# Mutating a nanobody against a LysR family transcriptional regulator

The target, a LysR family transcriptional regulator from Gammaproteobacteria: MDIHTLSVFIEVARSGSFSRAAENLYLTQPAVSKRIAALESELSAPLFNRIGRNISLTEAGEILLPKALQMIADADEMQRAVTVSQTISAASC

The starting nanobody, numbered sequentially along its chain: QVQLVESGGGSVQAGGSLRLSCAASGVTSGFIADGWFRQAPGKQREFVAAIFTESGNTYYADSVKGRFTITRDNAKNTMYLQMDSLKPEDTAVYYCNALSRSPGIKLRFYWGQGTQVTVSS

Predicted structure:
């Protein structure tokens, strides 16, 4: 499980569509589907209901979404902390 | 540059209500979700609520589900968190955020400065 895969999960949840998520992420639909399938396998639970044309979160998906947002927020903060440190170091030189 | 400004925080008795606002300025066309996190003293910042800009779908932490409602006014670039049935454990600094797409399938958060909410028993 990595940050890029969680980003794909969020985009599918946001758009309600694997094909739209692929378009928005500049990926192919098979690449999006493969990443989601790998995540579902890792968690041993389906994350989306694929009923008709609509894609919605399962109970496991609804548990994961807030946690995925939390993890991406933490990763973003870590990256910002490192970037600010490099900027401060450059300015002191 | 994107800036987020929270308002509406304050003190309230348990069982009371508050409405937080978060006004966004700058280029917001890449935003995919708006949301709220909170941080109580001595604790890590935790997810509260999110609203997806395209679908309008909302998601809540279990601890606030049924009591908090997130909405968005697209014309004003402003989102709101209606907090009802407040409890002392809701006391925290509340941070609004916006989630935006970034190159390379990355997502980036923009954060406000935070607004204090205090719930007295």
């Amino acid at each position: 499980m990595d940050i890029h895969t969680l980003s794909v999960f969020i985009e599918v949840a946001r758009s309600g569509s694997f094909s739209r998520a692929a378009e928005n992420l500049y990926l192919t639909q098979p690449a999006v589907s493969k990443r989601i399938a790998a995540l579902e396998s890792e968690l041993s639970a389906p994350l989306f209901n694929r009923i008709g044309r609509n894609i919605s979160l399962t109970e496991a998906g609804e548990i994961l979404l807030p946690k995925a947002l939390q993890m991406i927020a933490d990763a973003d903060e870590m990256q910002r902390a490192v970037t600010v440190s490099q900027t401060i170091s450059a300015a002191s030189c | 540059q994107v800036q987020l400004v929270e308002s509406g925080g304050g003190s309230v008795q348990a069982g009371g209500s508050l409405r937080l606002s978060c006004a966004a300025s700058g280029v917001t066309s890449g935003f995919i979700a708006d949301g709220w996190f909170r941080q109580a003293p001595g604790k890590q910042r935790e997810f509260v609520a999110a609203i997806f800009t395209e679908s309008g779908n909302t998601y809540y932490a279990d601890s606030v589900k049924g009591r908090f409602t997130i909405t968005r006014d697209n014309a004003k670039n402003t989102m709101y968190l209606q907090m009802d049935s407040l409890k002392p454990e809701d006391t925290a600094v509340y941070y609004c955020n916006a989630l935006s797409r970034s190159p390379g399938i990355k997502l980036r958060f923009y954060w406000g400065q935070g607004t204090q909410v205090t719930v007295s028993s």

All structures and binding outcomes here are computed predictions, not laboratory measurements.

## Phe52→Tyr

Against the target, Phe52→Tyr makes for a much worse predicted binder. In the nanobody's CDR2, Phe52 rests against target Ala13, Arg14 and Leu65. With tyrosine, the model cannot place the nanobody reliably. This largely nonpolar patch may accommodate a hydroxyl poorly, so Phe52 stays.

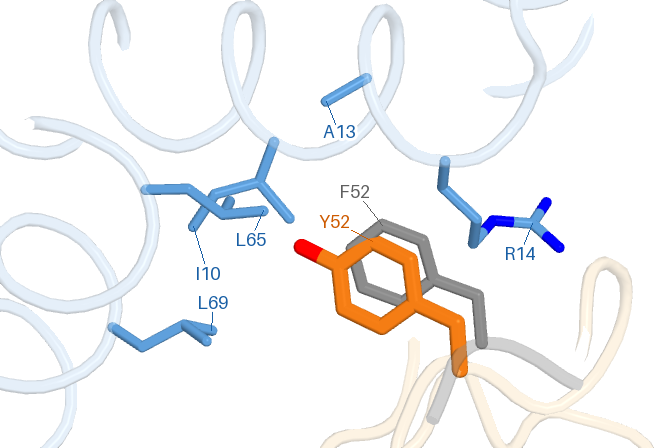
Phe52→Tyr, with the old side chain in gray, the new one in orange, and target residues including Ala13, Arg14 and Leu65 in blue. The close-ups each come from a single predicted structure, whose polar contacts are dashed; the text goes by what most predictions agree on, which may be fewer bonds.

## Leu107→Ser

Variant Leu107→Ser shows essentially no change in predicted affinity. Leu107, in CDR3, touches target Ser7, Ile10 and Ile72, whereas serine makes no lasting contact. Binder Ile105 also leaves target Leu25. This packing apparently contributes little on balance, and the starting sequence remains the working design.

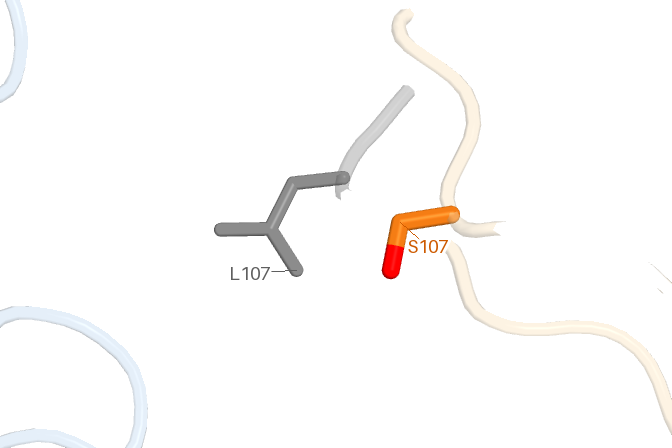
Leu107→Ser, with the old binder laid onto the new pose and no target residue close enough to draw.

## Glu54→Asp

The Glu54→Asp variant's predicted affinity is higher than the working design's. Both acids form a salt bridge from CDR2 to target Arg14, and the shorter one may hold it with less flexibility. An unfavorable approach between binder Arg108 and target Arg80 also disappears. Asp54 is carried forward.

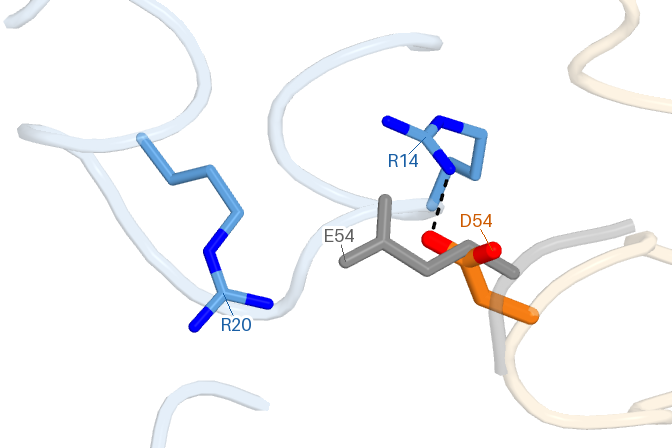
Glu54→Asp beside target Arg14 and Arg20.

## Tyr59→Ile, Leu99→Tyr, Arg108→Gly and Phe109→Asp

Introduced into the working design, these mutations produce no net change in predicted binding. The pose shifts. In CDR2, Ile59 keeps target Leu65 but trades Leu57 for Pro66. In CDR3, Tyr99 reaches target Arg14, position 108 stays out of contact, and Asp109 gives up phenylalanine's packing on target Ile72, Ala73 and Asp76.

Binder Asp34 takes over the Arg14 salt bridge from Asp54. Gains and losses may cancel, and nothing is kept.

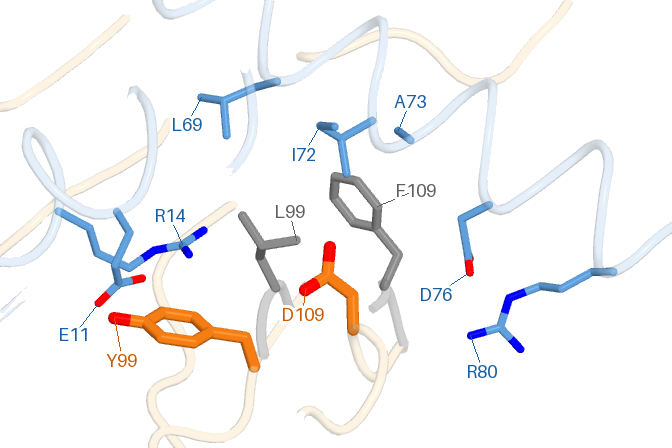
Phe109→Asp and Leu99→Tyr, with target residues including Arg14, Ile72, Ala73 and Arg80.

## Gly104→Pro and Phe109→Tyr

For this pair, we'd expect binding to be stronger than the working design's. Tyr109 keeps the ring against target Ile72 and Ala73 and adds a hydrogen bond to the backbone of target Leu69, though contacts with Asp76 and Arg80 fade.

Pro104, like glycine, only grazes target Leu25 and Tyr26, but it may stiffen CDR3. Its neighbor Pro103 now meets target Tyr26, while binder Ile105 gains a backbone hydrogen bond with target Leu25 and packing against Arg35. Either mutation could be responsible, and both join the working design.

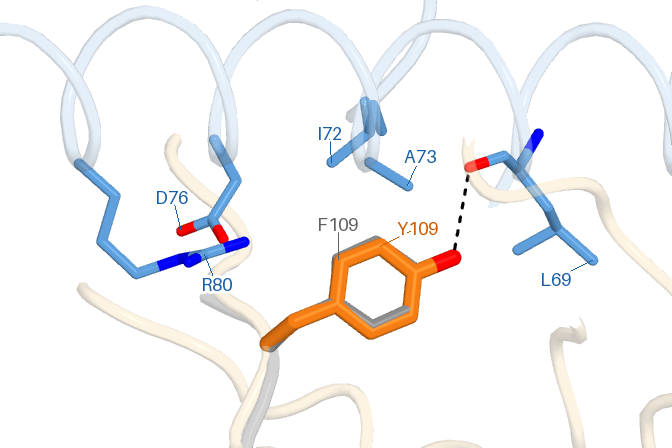
Phe109→Tyr among target Leu69, Ile72, Ala73, Asp76 and Arg80.

## Ile105→Phe, Lys106→Met, Leu107→Gly and Tyr109→Gly

When these CDR3 mutations are introduced, predicted binding is greatly weakened. Phe105 loses all of isoleucine's contacts, including target His4 and Val8, and Met106 moves from target His4 to Leu25. Gly107 only brushes the surface. Gly109 replaces tyrosine's packing and Leu69 hydrogen bond with a backbone bond to target Asp76. The glycines plausibly both strip contact area and loosen the loop. The set is dropped.

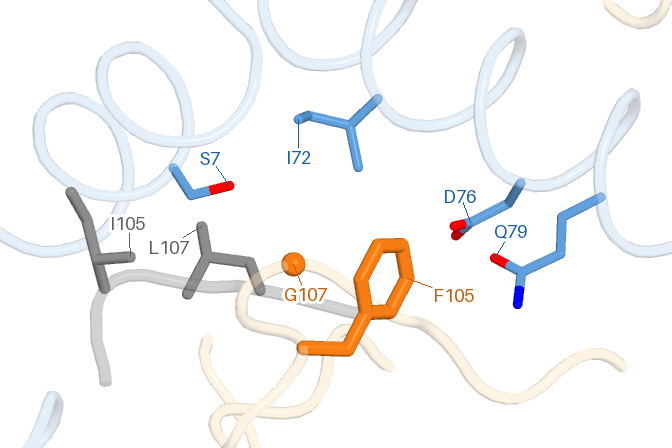
Ile105→Phe and Leu107→Gly near target Ser7, Ile72, Asp76 and Gln79, with the old binder laid onto the new pose.

## Asp54→Ser, Leu99→Phe, Arg101→Lys and Pro103→Ala

This combination makes for a worse predicted binder. Ser54 exchanges the salt bridge to target Arg14 for a hydrogen bond to its backbone. In CDR3, Lys101 still touches target Asn24 but lacks arginine's salt bridge to Glu11. Phe99 and Ala103 make only glancing contacts. The lost charge pairs are a likely explanation, though neither is isolated, and the working design stands.

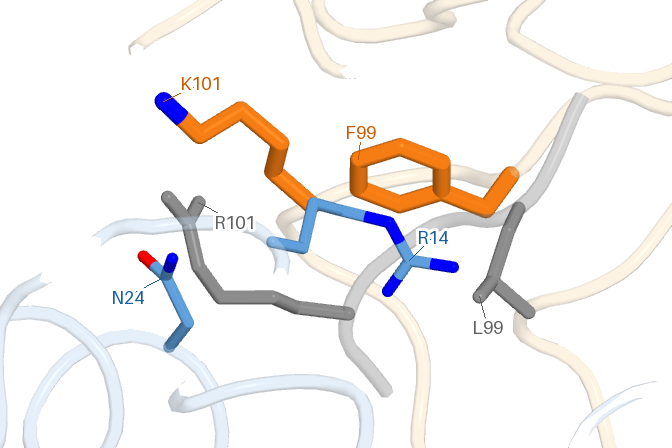
Arg101→Lys and Leu99→Phe near target Arg14 and Asn24, with the old binder laid onto the new pose.

## Ile32→Val and Phe52→Tyr

This variant shows a loss in predicted affinity. In CDR1, the shorter Val32 no longer reaches target Arg14. Tyr52 touches Arg14 but loses target Ala13 and Leu65, and the Arg14 salt bridge passes from binder Asp54 to Asp34. The result fits the earlier hint that position 52 prefers a plain ring, and neither mutation is kept.

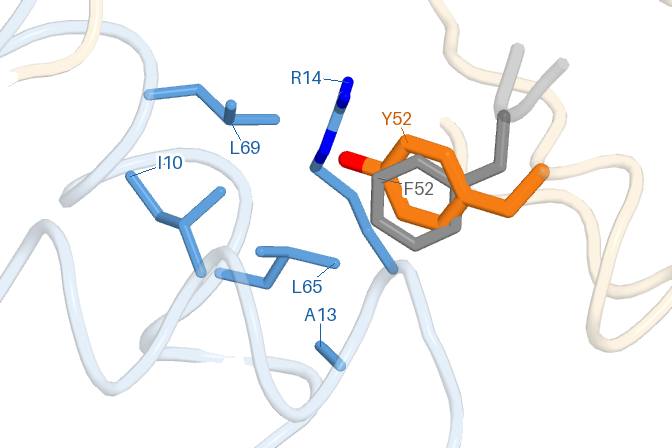
Phe52→Tyr with target Ile10, Ala13, Arg14, Leu65 and Leu69.

## Pro103→Ser

The Pro103→Ser variant's affinity is predicted to be about the same as the working design's. Serine lets go of target Tyr26, but binder Pro104 settles against Tyr26 and Leu25, while Ile105 loses its backbone bond to Leu25. The loop seems to trade one set of contacts for another. Pro103 stays for this round.

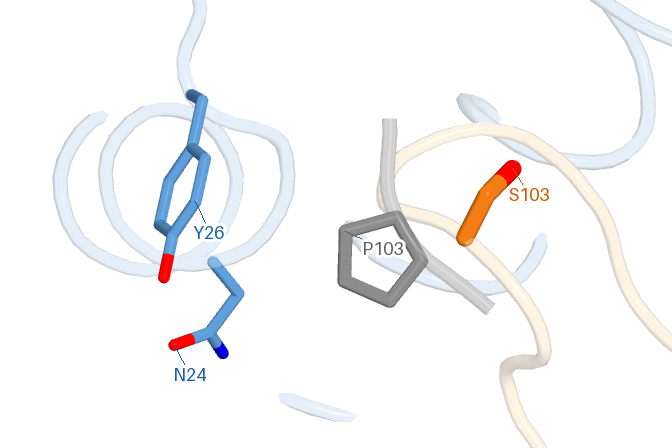
Pro103→Ser near target Asn24 and Tyr26.

## Leu107→Phe

Introduced into the working design, Leu107→Phe produces a loss in predicted binding. The ring keeps target Ser7 and Ile10 and adds Glu11, but binder Ile105 loses target Val8, Arg35 and the Leu25 backbone bond. Since serine was tolerated here, the trouble may be extra bulk displacing the loop. Leucine stays.

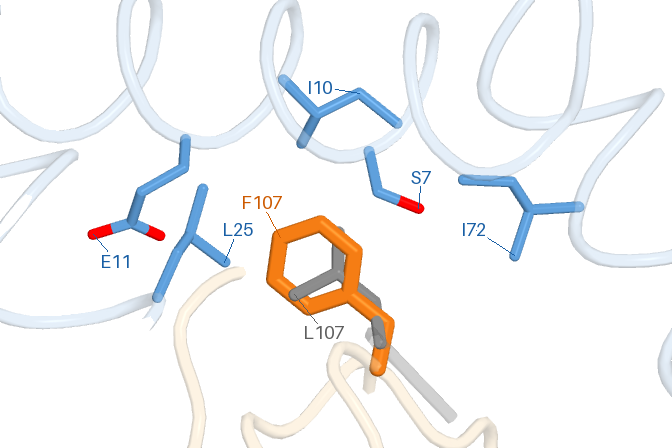
Leu107→Phe with target Ser7, Ile10, Glu11, Leu25 and Ile72.

## Phe31→Val, Ile32→Leu, Thr58→Ala and Pro103→Ser

For this variant, we'd expect stronger binding than the working design's. Leu32 lies against target Arg14 as isoleucine did, while positions 31 in CDR1 and 58 in CDR2 have no stable contact before or after. With Ser103, binder Pro104 again takes up target Leu25 and Tyr26. Binder Arg101 leaves target Asn24 and gains a hydrogen bond to Ser7.

Pro103→Ser was neutral alone, so the gain probably needs at least one of the others, but the contacts don't reveal which. All four are carried forward.

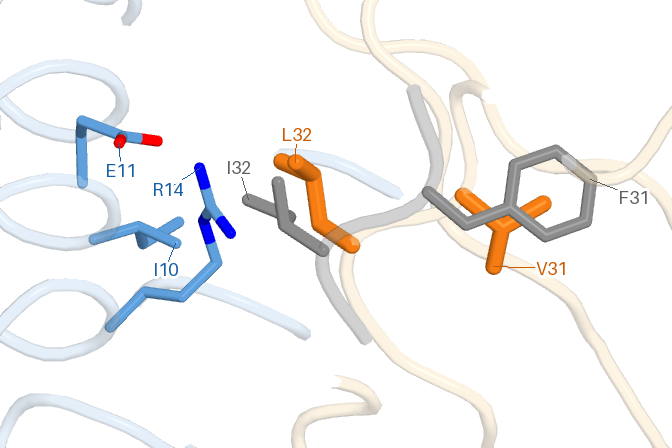
Ile32→Leu and Phe31→Val near target Ile10, Glu11 and Arg14.

## Phe52→Tyr, Pro104→Ala, Ile105→Val and Leu107→Gly

When this set is introduced, modelled binding is sharply weakened. Tyr52 keeps target Arg14 and Leu65 but swaps Ile10 for Ala13, and binder Asp54 again yields its salt bridge to Asp34. In CDR3, Ala104 only skims target Leu25, and Val105 and Gly107 disengage. Both the tyrosine, unfavorable alone earlier, and the thinned loop may contribute. None is kept.

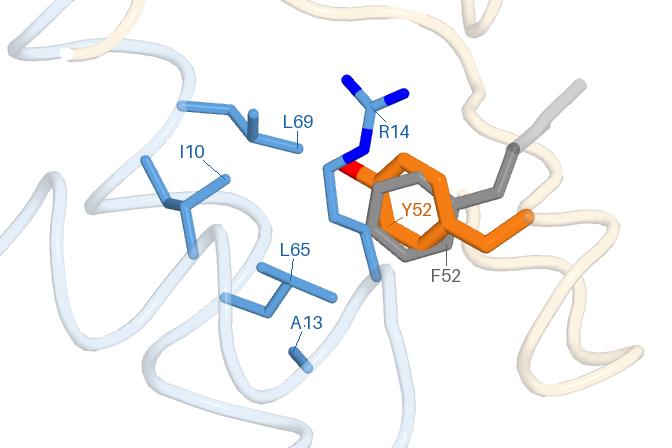
Phe52→Tyr among target Ile10, Ala13, Arg14, Leu65 and Leu69.

## Ile105→Ala

Against the target, Ile105→Ala makes for an essentially unchanged predicted binder. Isoleucine covers target His4 and Val8 and hydrogen-bonds to Ser7 through its backbone, whereas alanine only brushes His4 and Ser7. Binder Arg101 also loses its bond to Ser7. These contacts look dispensable, though with no gain Ile105 stays.

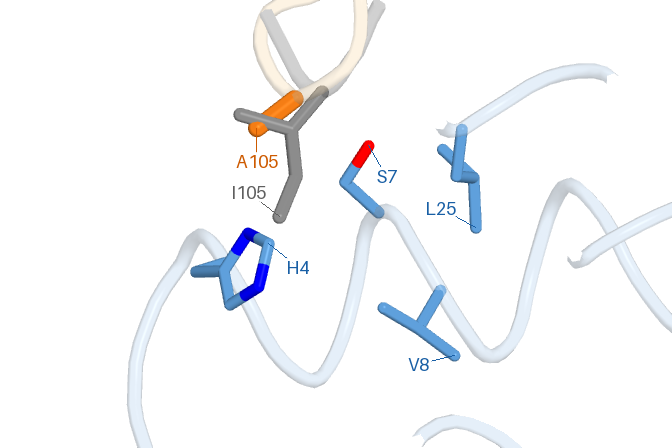
Ile105→Ala with target His4, Ser7, Val8 and Leu25.

## Phe52→Glu

Variant Phe52→Glu shows a large loss in predicted affinity. Phenylalanine sits against target Ile10, Arg14 and Leu65, and with glutamate no dependable pose emerges. An acid might seem a natural partner for Arg14, but it removes the ring and would put a charge beside nonpolar side chains. As with tyrosine, polarity seems costly here, and Phe52 is retained.

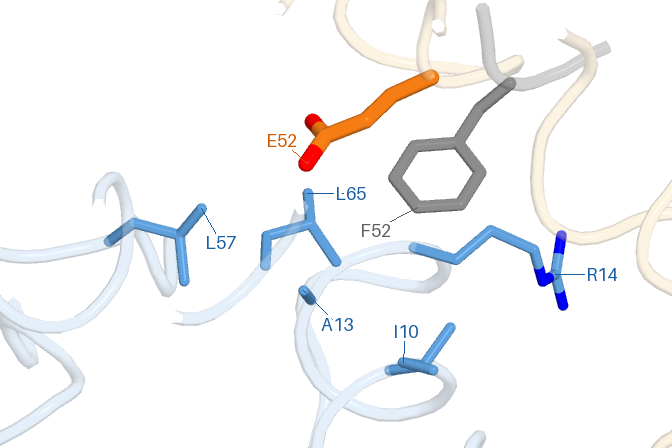
Phe52→Glu with target Ile10, Ala13, Arg14, Leu57 and Leu65.

## Tyr59→Phe and Leu99→Glu

This variant's predicted affinity is far lower than the working design's. Phe59 preserves tyrosine's packing on target Leu57 and Leu65. Leu99 only grazed target Leu69 and Ile72, but Glu99 forms a salt bridge with Arg14, and binder Asp54 loses its own. Hydrogen bonds from CDR3 to target Ser7 also vanish. A partly buried charge at 99 is the likelier culprit, though it is not tested alone. Both mutations are dropped.

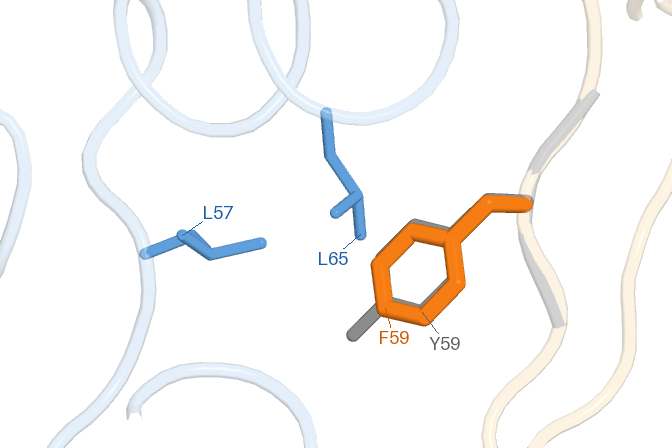
Tyr59→Phe against target Leu57 and Leu65.

## Ile105→Gln

Introduced into the working design, Ile105→Gln produces no net change in predicted binding. Glutamine keeps the backbone bond to target Ser7 and replaces packing on His4 and Val8 with a Leu27 contact and a hydrogen bond to the Leu25 backbone. Together with alanine, this suggests a permissive position. The working design keeps isoleucine.

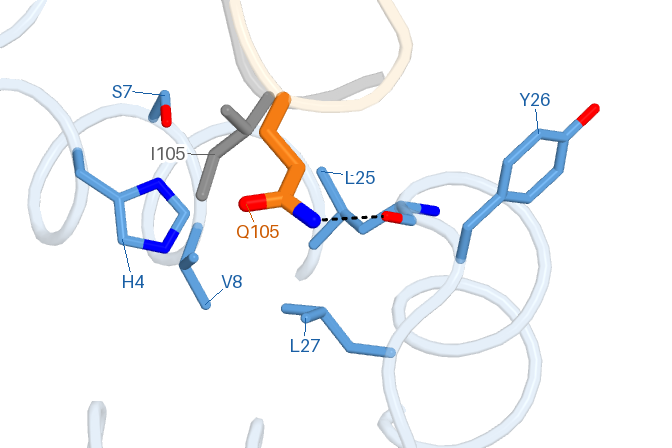
Ile105→Gln with target residues including His4, Ser7, Val8, Leu25 and Leu27.

## Asp54→Glu, Ile105→Tyr, Leu107→Ile and Arg108→Lys

Here we'd expect binding to be weaker than the working design's. Glu54 keeps the salt bridge to target Arg14, Ile107 adds target Ile10 to leucine's contacts, and Lys108 avoids the like charge of target Arg80. Tyr105, however, hardly touches the target, and binder Pro104 leaves target Leu25. Undoing the favorable Glu54→Asp mutation may account for part of the loss. The set is discarded.

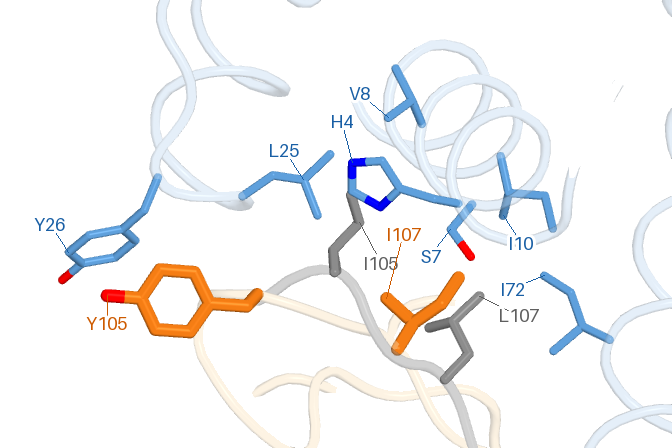
Ile105→Tyr and Leu107→Ile with target residues including His4, Ser7, Ile10, Leu25 and Ile72.

## Leu32→Tyr and Tyr109→Phe

When this pair is introduced, predicted binding is weakened. Tyr32 keeps target Arg14 and adds Ile10. Phe109 still lies on target Ile72 and Ala73 but has no hydroxyl to bond with the Leu69 backbone. That fits a useful role for the hydroxyl, although added bulk at 32 could also be responsible. Neither is kept.

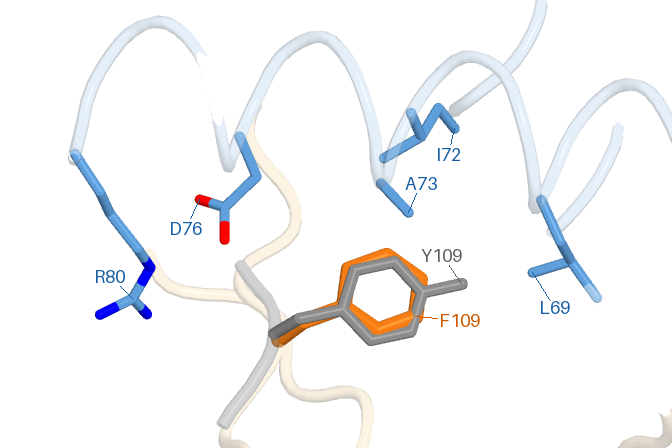
Tyr109→Phe among target Leu69, Ile72, Ala73, Asp76 and Arg80.

## Leu32→Met, Asp54→Ile, Tyr59→Trp and Leu107→Tyr

This combination makes for a much worse predicted binder. Met32 loses target Arg14, and Ile54 gives up the Arg14 salt bridge to touch Ser15. Trp59 adds target Glu62 to its leucine contacts. Tyr107 gains a hydrogen bond to target Glu11 but leaves Ile72, and neighboring CDR3 contacts slip. The new contacts apparently cannot offset these losses, and the working design stands.

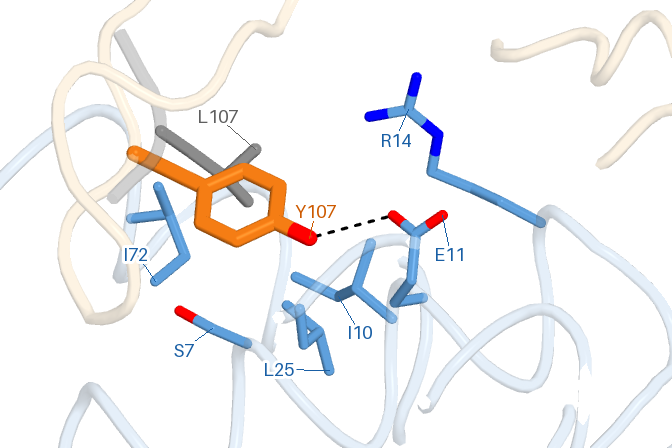
Leu107→Tyr with target residues including Ser7, Glu11 and Ile72.

## What this target wants from a binder

The best design carries Phe31→Val, Ile32→Leu, Glu54→Asp, Thr58→Ala, Pro103→Ser, Gly104→Pro and Phe109→Tyr. It is predicted to bind far better than the starting nanobody, with a confidently modelled interface.

Its sequence is: QVQLVESGGGSVQAGGSLRLSCAASGVTSGVLADGWFRQAPGKQREFVAAIFTDSGNAYYADSVKGRFTITRDNAKNTMYLQMDSLKPEDTAVYYCNALSRSSPIKLRYYWGQGTQVTVSS

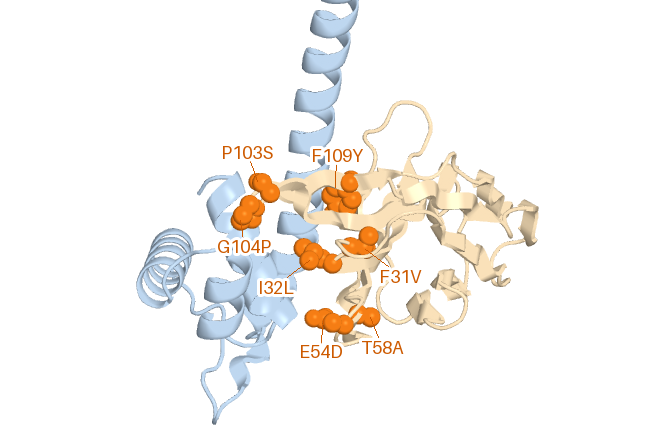
The final complex, with the target in pale blue, the binder in pale orange, and side chains that differ from the start as orange spheres.

The predictions most clearly favor phenylalanine at binder position 52, against target Ile10, Arg14 and Leu65, and aspartate at 54, paired with Arg14. With evidence only from combined mutations, they also favor leucine at 32 beside target Arg14, arginine at 101 for target Glu11, proline at 104 against target Leu25 and Tyr26, and tyrosine at 109, lying on target Ile72 and Ala73 and bonding to the Leu69 backbone.

Binder Tyr59 covers target Leu57 and Leu65. Framework residues Phe37, Arg45, Phe47 and Trp111 meet the target helix from Pro66 to Ala73, but they are never mutated, so their importance is untested.

Binder positions 103, 105 and 107 each tolerate a small side chain. The predictions disfavor tyrosine or glutamate at 52, aromatic bulk at 107 and, less certainly, an acid at 99 or trimming several CDR3 side chains at once.